Sequence changes in a nanobody against an HTH cro/C1-type domain-containing protein from Sphingomonadaceae

The target is an HTH cro/C1-type domain-containing protein from Sphingomonadaceae, of a family whose helix-turn-helix domains typically bind DNA. The sequence used may be one domain of a longer protein.

Target sequence: MPISRLDMEQQHPLDSLFASAKANRIPMSRVCERAGVDPTTPSRWKRGLTRPTADKLFELQKALAVLVEEREAEIAAVSN

The binder is a nanobody of 118 residues, numbered sequentially along the chain.

Starting design: EVQLVESGGGLVQPGGSLRLSCTASGMTSDNYNMGWYRQAPGNQRELAATIDYNGNTLYADSVKGRFTISRDKNTVYLQMNSLKPEDTAVYYCHLLAFTSGGVLVRYWGQGTQVTVSS

Modelled complex:
């Protein structure tokens, strides 16, 4: 059951990940680098060449969240 | 749905201390960051401190060395020492999380007033 639910949702969360990175103006390559994921991996997923794993998707999500907060800290420093 | 309950604000003299707390509920995973943003009158809301899913902390330069963020599961604490008048602001508990649909969303508490004045 848990694996089936993750498999069913992986395409929508991948699209949402790309959209969230774009909305926060964070290059997907930076997200991959932070997560320790090969920077071609998200492109291969979008092109259908490989399937996303839940673990890699979660690592990319965690990395994006950290990068977003780092940008907020940078913005706060500049706004002094 | 995500809810944040915060407490601990108040009035203190310069050099004093306060401790803020915030408890989150309704998250769909453990994969979220928590923290505190603050907003002084006439300014934009700005990050004060965050703590990520692994326990790594991030502080604004203006509070480094004086504020300490910590986390116990879904509760985050901000220990504020050596308070200055410039720290006067509404402090908002903040959660950054992915929804079940994979969208990155920010959630905010109602805010608690911190006033540092003689």

All structures and binding effects described here are computed by a model; none is measured. In the starting pose, the nanobody sits on helical surfaces of the target. Its CDR3 covers a largely hydrophobic patch: L96 packs against target A65, V68 and E69, F98 against Q61 and L64, and L104 against L64. The backbones of G101 and L104 hydrogen-bond to target S16 and S20. Beside this patch lies an acidic stretch, where R106 forms a salt bridge with target E69 and E72, Y37 hydrogen-bonds to E69, and L47 and L58 pack nearby. N31 and Y53 rest on target K62, T50 on E69 and D52 on V66. Each variant below is compared with the parent sequence, meaning the best design up to that point.

The first variant carries F98I/L104Y, both in CDR3. In the parent sequence, F98 packs on target Q61 and L64, while L104 packs on L64 and uses its backbone to hydrogen-bond to S20. Predicted binding is greatly reduced, and the parent sequence is retained. The model settles on no reliable placement for the variant, so no new contacts can be read. A plausible reason is that isoleucine gives up the flat aromatic ring of F98, but the two mutations are not separated.

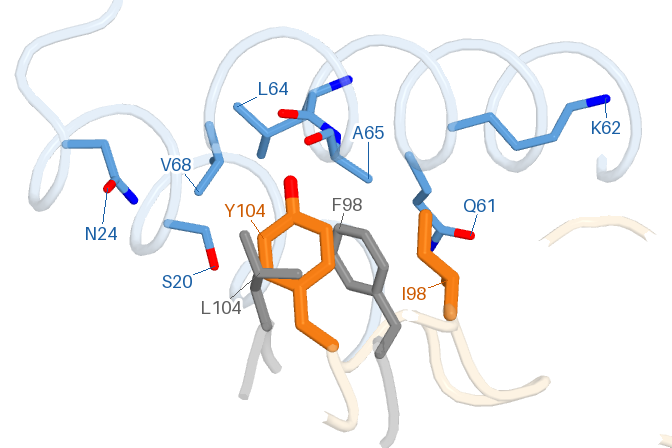
Close-up of F98I/L104Y, with the old side chains in gray, the new ones in orange and target residues S20, N24, Q61, K62, L64, A65 and V68 in blue. These views use one predicted model apiece and draw its polar contacts as dashes; the text counts only contacts that most of the models share.

The N31D/N54S/F98W variant changes all three CDRs. N31 packs on target K62, N54 has no steady contact with the target, and F98 packs on Q61 and L64. Together the mutations are predicted to impair binding, so the parent sequence does not change. Yet W98 gains contacts with target L17 and S20, keeps Q61 and L64, and hydrogen-bonds to the backbone of Q61. D31 moves from K62 to F58, S54 remains without a contact, and L104 also reaches A65. The contacts do not explain the decline.

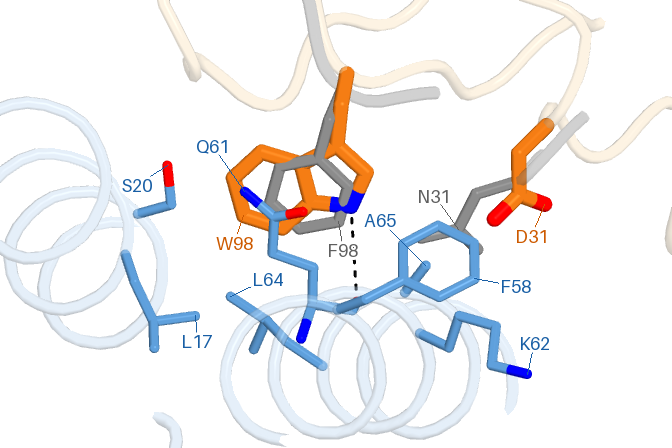
Close-up of N31D and F98W, with target residues L17, S20, F58, Q61, K62, L64 and A65 drawn.

N31D/T57P/F98W keeps two of those mutations but leaves N54 alone and replaces T57, a CDR2 residue with no steady target contact. N31 and F98 start from the same contacts as before. This time predicted binding is improved, and the variant becomes the parent sequence. W98 makes the same broad set of contacts, including the hydrogen bond to the backbone of Q61, and D31 now packs on both F58 and K62. The backbone hydrogen bond to S16 passes from G101 to G102. The larger aromatic surface of W98 probably helps, but the previous variant had it too. What separates the two is N54S against T57P, and neither residue touches the target, so the difference between them remains unexplained.

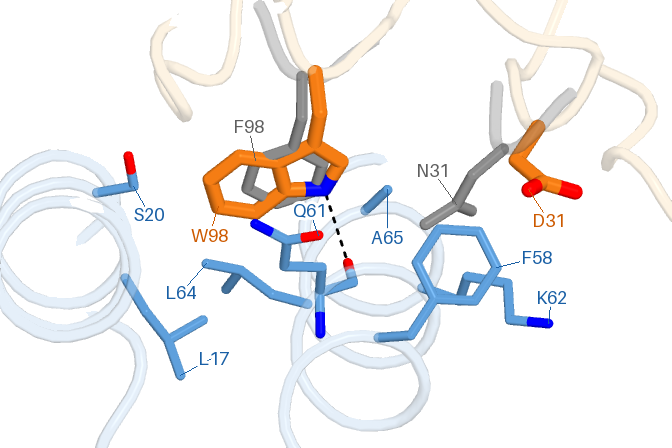
Close-up of N31D and F98W in the variant that also carries T57P, with target residues L17, S20, F58, Q61, K62, L64 and A65 drawn.

T50D/D52W alters two neighboring CDR2 positions. In the parent sequence both contacts are marginal, T50 with target E69 and D52 with V66. The pair is predicted to impair binding severely, and the parent sequence stands. No dependable pose emerges. One likely contributor is charge, since D50 would place a negative group near the negative E69; the effect of W52 cannot be told apart from it.

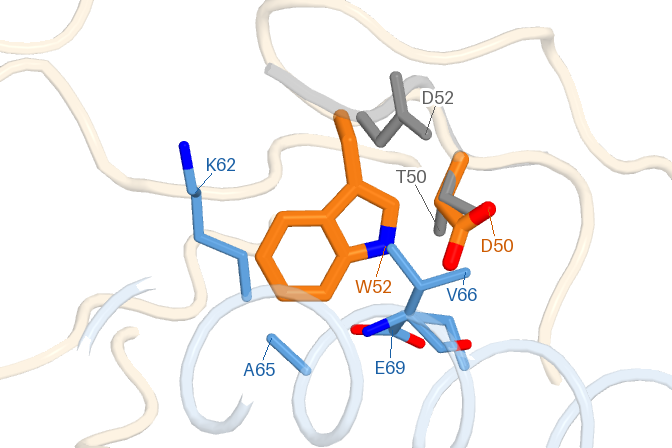
Close-up of T50D/D52W laid onto the earlier design's pose, with target residues K62, A65, V66 and E69 drawn.

In D31L/Y53W/R106S, the mutations fall in CDR1, CDR2 and CDR3. D31 packs on target F58 and K62, Y53 packs on K62, and R106 holds the salt bridge with E69 and E72. The result is a large drop in predicted binding, with the parent sequence kept. L31 retains F58 but loses K62, whereas W53 keeps K62 and adds A65. T50 now packs on E69. S106 has no steady contact, and the loss of its positive charge opposite two glutamates is the likeliest reason for the drop.

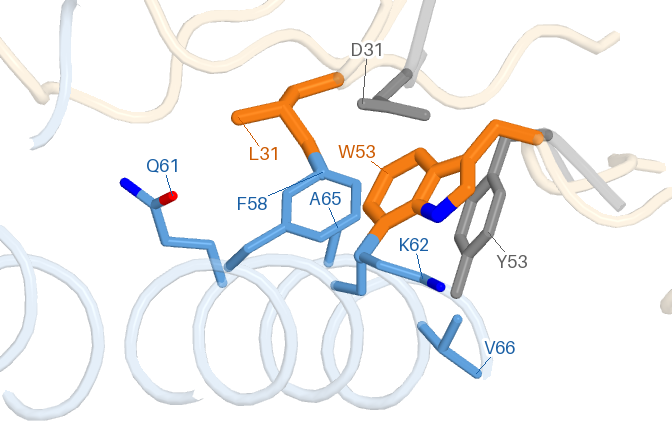
Close-up of D31L and Y53W, with target residues F58, Q61, K62, A65 and V66 drawn.

L96R/W98F puts a charged residue at one CDR3 position and returns the other to phenylalanine. L96 packs on target A65, V68 and E69; W98 covers L17, S20, Q61 and L64 and hydrogen-bonds to the backbone of Q61. Predicted binding is reduced, and the parent sequence carries on. R96 does form a salt bridge with E69 and E72, and N33 and Y37 gain hydrogen bonds to E69 and E72 respectively. Against this, R96 loses V68, F98 loses L17, S20 and its hydrogen bond, and the backbone bond from G102 to S16 disappears. The new charge pairing apparently does not repay the lost hydrophobic and aromatic contact.

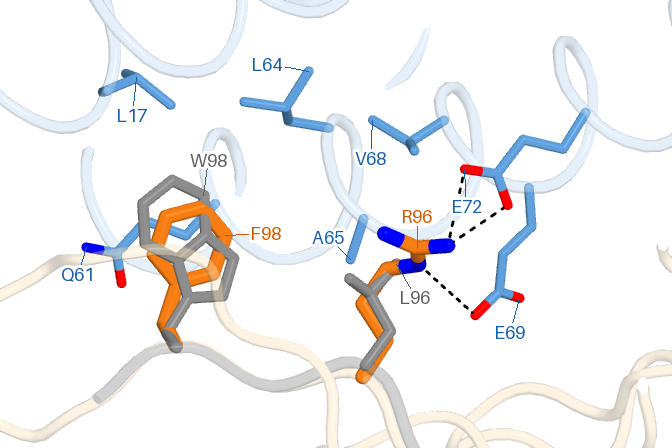
Close-up of L96R/W98F, with target residues L17, Q61, L64, A65, V68, E69 and E72 drawn.

N33M/T50H works at the center of the paratope. N33 hydrogen-bonds to the backbone of target A65, and T50 only grazes E69. Predicted binding is essentially unchanged, so the parent sequence is not replaced. M33 exchanges the hydrogen bond for packing on A65 and V66, H50 packs more firmly on E69, and Y53 extends to A65 and V66. Meanwhile D31 leaves K62, L96 leaves V68, and the backbone bond from G102 to S16 is lost. The hydrophobic gains and the losses seem to offset each other.

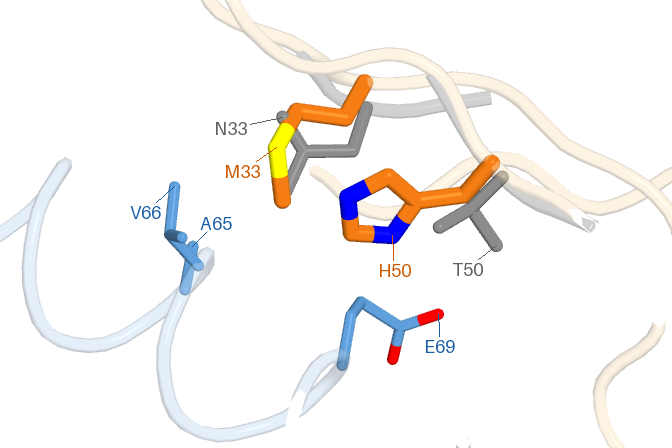
Close-up of N33M/T50H, with target residues A65, V66 and E69 drawn.

D30S/L104M pairs a CDR1 mutation with one in CDR3. D30 has no steady target contact, while L104 packs on target A65. Here predicted binding is improved, and this variant is the new parent sequence. M104 packs on both A65 and V68, although L96 gives up V68, and D52 gains V66. S30 still touches nothing. Methionine's longer hydrophobic side chain may suit this patch, but D30S could also contribute.

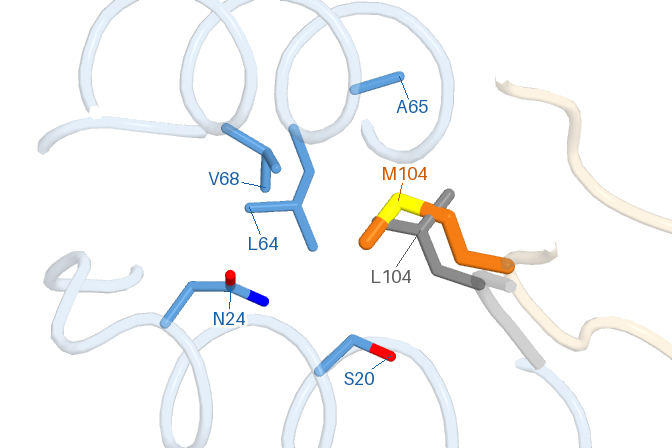
Close-up of L104M, with target residues S20, N24, L64, A65 and V68 drawn.

S29F/A97G changes one residue in CDR1 and one in CDR3, neither with a steady target contact. The variant is predicted to improve binding and takes over as the parent sequence. F29 and G97 still do not touch the target. Elsewhere N33 gains a hydrogen bond to E69 and Y37 one to E72, while M104 loses A65 and R106 keeps its salt bridge only with E72. Any benefit must be indirect, and the contacts do not show how it arises.

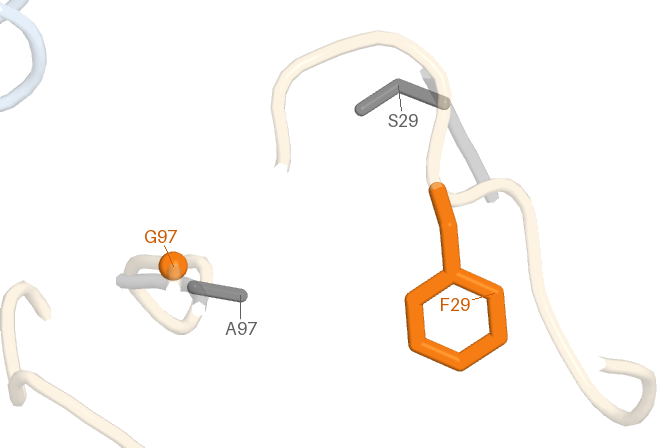
Close-up of S29F/A97G, with the old binder laid onto the new pose and no target residue close enough to be drawn.

T50A/Y53F/G102N trims two CDR2 side chains and adds one in CDR3. T50 now hydrogen-bonds to target E69 and packs on it, Y53 packs on K62, and G102 lies at the edge of P13, S16 and Q61. The combination is predicted to impair binding severely, leaving the parent sequence as it is. With no trustworthy pose, the new contacts are unknown. Alanine cannot replace the side-chain hydrogen bond of T50, which may be part of the cause, but the three mutations are not resolved.

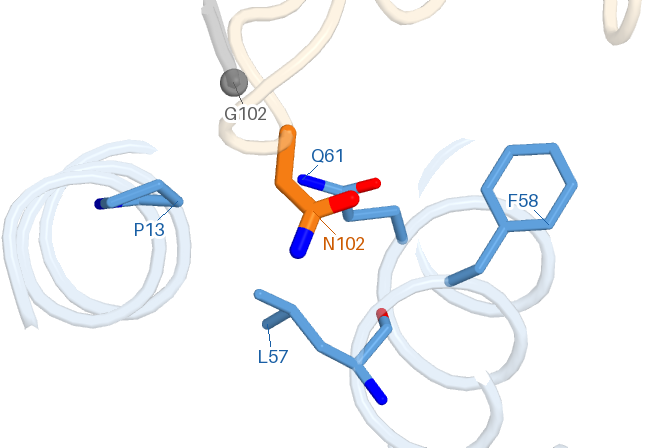
Close-up of G102N laid onto the earlier design's pose, with target residues P13, L57, F58 and Q61 drawn.

In D31Y/L96A, the CDR1 residue D31 starts out packed on target F58, and the CDR3 residue L96 on A65, V68 and E69. Predicted binding falls sharply, and the parent sequence remains. The model again finds no reliable placement. Alanine is much smaller than leucine and would leave part of the hydrophobic patch uncovered, a probable factor alongside the unknown effect of Y31.

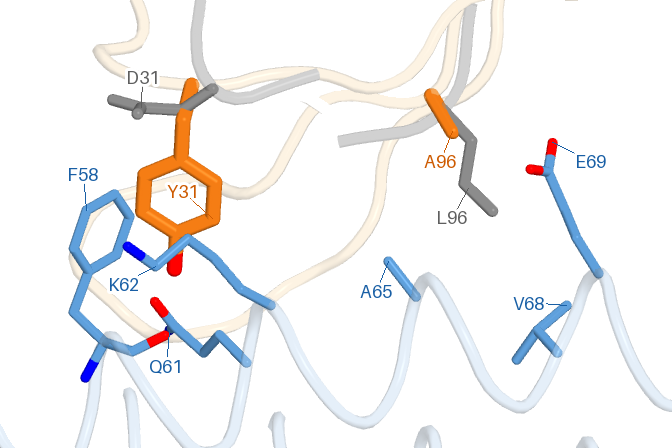
Close-up of D31Y/L96A laid onto the earlier design's pose, with target residues F58, Q61, K62, A65, V68 and E69 drawn.

Y53F/R106K removes a hydroxyl in CDR2 and swaps one positive residue for another in CDR3. Y53 packs on target K62, and R106 forms a salt bridge with E72. A large reduction in predicted binding follows, with no change of parent sequence. F53 still packs on K62, but K106 merely skims V68, and Y37 loses its hydrogen bond to E72. The lost salt bridge is the likely reason: positive charge alone does not preserve the pairing.

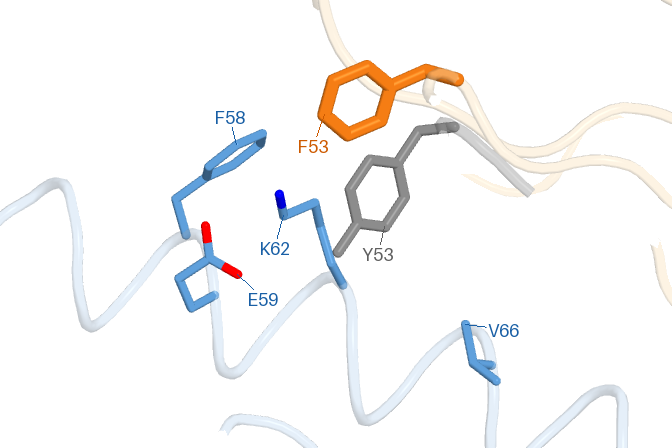
Close-up of Y53F, with target residues F58, E59, K62 and V66 drawn.

D52L/Y53F makes CDR2 more hydrophobic. D52 packs on target V66 and Y53 on K62. Predicted binding is about the same, and the parent sequence is kept. L52 holds V66 and adds E69, while F53 holds K62 and adds V66. In exchange, N33 and Y37 lose their hydrogen bonds to E69 and E72, and L47 no longer packs on E69. Added hydrophobic contact seems to be balanced by lost polar contact.

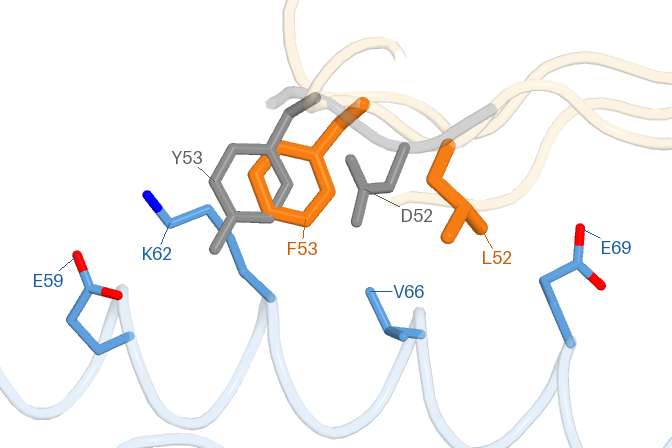
Close-up of D52L/Y53F, with target residues E59, K62, V66 and E69 drawn.

L58F/L96Y replaces two leucines with aromatic residues. L58, in CDR2, packs on target E69, E70 and A73; L96 packs on A65, V68 and E69. The pair is predicted to impair binding severely, so the parent sequence holds. No confident placement is available to show the new contacts. The larger rings may fit poorly where leucine sat, though which one matters more is unclear.

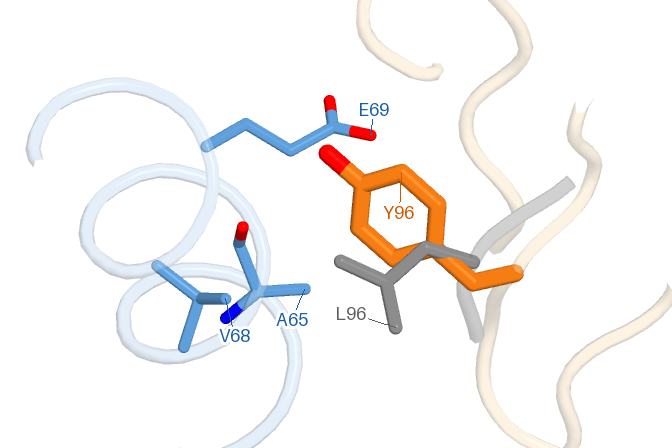
Close-up of L96Y laid onto the earlier design's pose, with target residues A65, V68 and E69 drawn.

L96M/W98Y alters the same stretch of CDR3 more gently. L96 has the contacts just described, and W98 packs on target L17, S20, Q61 and L64 while hydrogen-bonding to the backbone of Q61. Predicted binding is reduced, and the parent sequence is unchanged. M96 preserves every contact of L96, but Y98 keeps only Q61. D31 and Y53 pick up K62 and V66. The smaller ring at position 98, with its narrower coverage, is the likelier source of the loss.

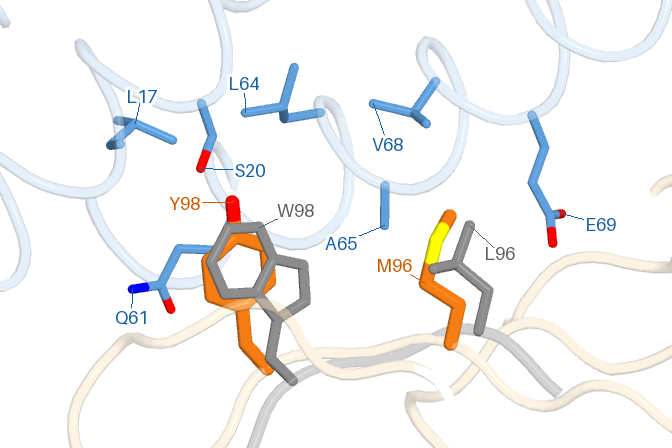
Close-up of L96M/W98Y, with target residues L17, S20, Q61, L64, A65, V68 and E69 drawn.

N33W/W98V/M104L redistributes bulk between CDR1 and CDR3. N33 hydrogen-bonds to the backbone of target A65 and to E69, W98 has its broad contacts and backbone-directed hydrogen bond, and M104 packs on L64 and V68. Predicted binding is greatly reduced, and the parent sequence stays in place. The pose is too uncertain to interpret. Valine lacks both the size and the aromatic ring of W98, which probably contributes, but the other two mutations may matter as well.

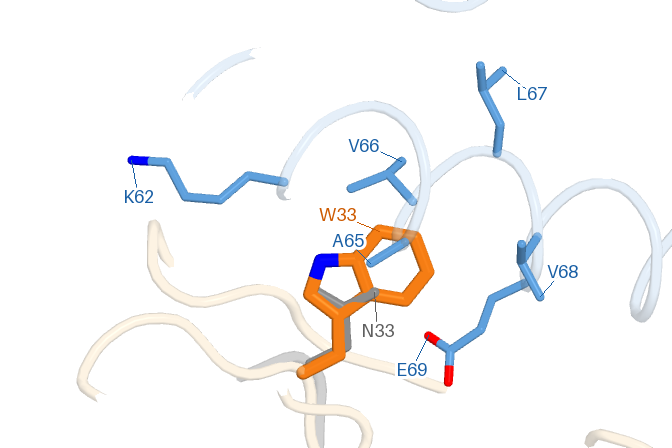
Close-up of N33W laid onto the earlier design's pose, with target residues K62, A65, V66, L67, V68 and E69 drawn.

D31M/L58F removes the negative charge from CDR1 and enlarges a CDR2 side chain. D31 packs on target F58, and L58 on E69, E70 and A73. Predicted binding drops by a large margin, so the parent sequence is retained. Once more the model offers no reliable pose. Phenylalanine may be too bulky for the place L58 occupies, but the contribution of M31 is not isolated.

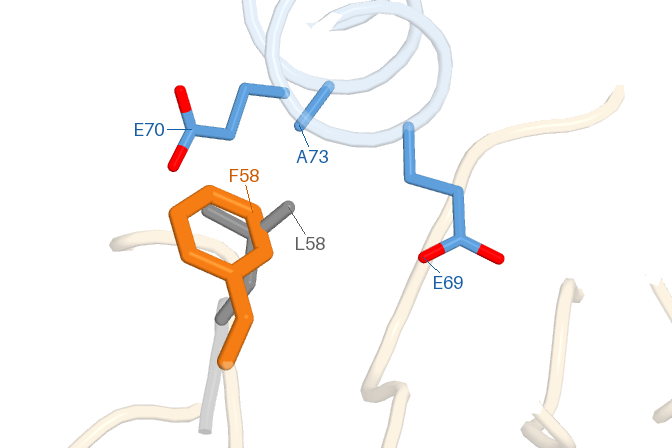
Close-up of L58F, with target residues E69, E70 and A73 drawn.

The best design overall is the parent sequence established by S29F/A97G. It combines S29F, D30S, N31D, T57P, A97G, F98W and L104M.

Final design: EVQLVESGGGLVQPGGSLRLSCTASGMTFSDYNMGWYRQAPGNQRELAATIDYNGNPLYADSVKGRFTISRDKNTVYLQMNSLKPEDTAVYYCHLLGWTSGGVMVRYWGQGTQVTVSS

Its predicted binding is far better than that of the starting design, and its modelled interface is held with moderate confidence. W98 and M104 cover the hydrophobic patch with L96, while R106, Y37, N33 and T50 engage the acidic side.

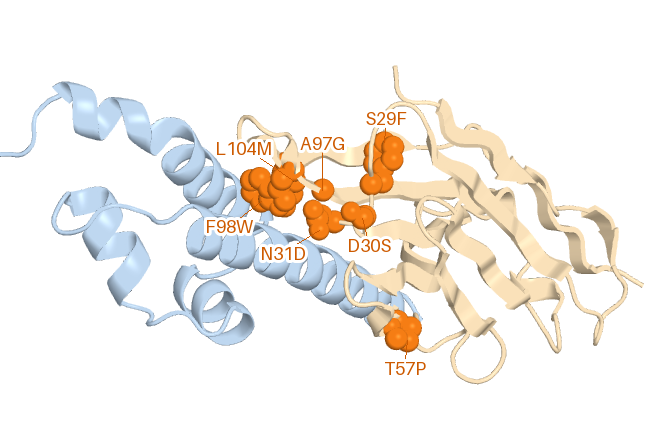
The whole final complex, with the target in pale blue, the binder in pale orange and the side chains that differ from the start as orange spheres.

Taken together, the predictions favor a binder that joins a hydrophobic CDR3 to a few well-placed polar and positive groups. Position 98 appears to want a large aromatic side chain, best served by tryptophan over target L17, S20, Q61 and L64; every variant that replaces W98 is predicted to be weaker, though always with other mutations present. Position 96 favors leucine against A65, V68 and E69. Arginine, alanine and tyrosine there all occur in weaker variants, while methionine keeps the contacts and remains unresolved. At position 104, methionine is a reasonable choice for reaching L64, A65 or V68, but its benefit is never isolated.

On the acidic side, R106 is best left as arginine, since both serine and lysine lose the salt bridge in variants with much weaker predicted binding. Position 50 favors a side chain that can sit beside E69: threonine and histidine are compatible, whereas aspartate and alanine appear only in much weaker combinations. Leucine at position 58 looks preferable to phenylalanine. Positions 52 and 53 are more forgiving, as D52L/Y53F leaves predicted binding about the same, and N33 tolerates methionine alongside T50H. Aspartate at position 31 is a sensible default near F58 and K62, although its replacements were always tested with other mutations. The main things to avoid are added negative charge facing E69, loss of the arginine pairing, and shrinking the CDR3 surface over the hydrophobic patch. Residues without target contacts, such as those at 29, 54, 57 and 97, may still matter, but these models do not show why.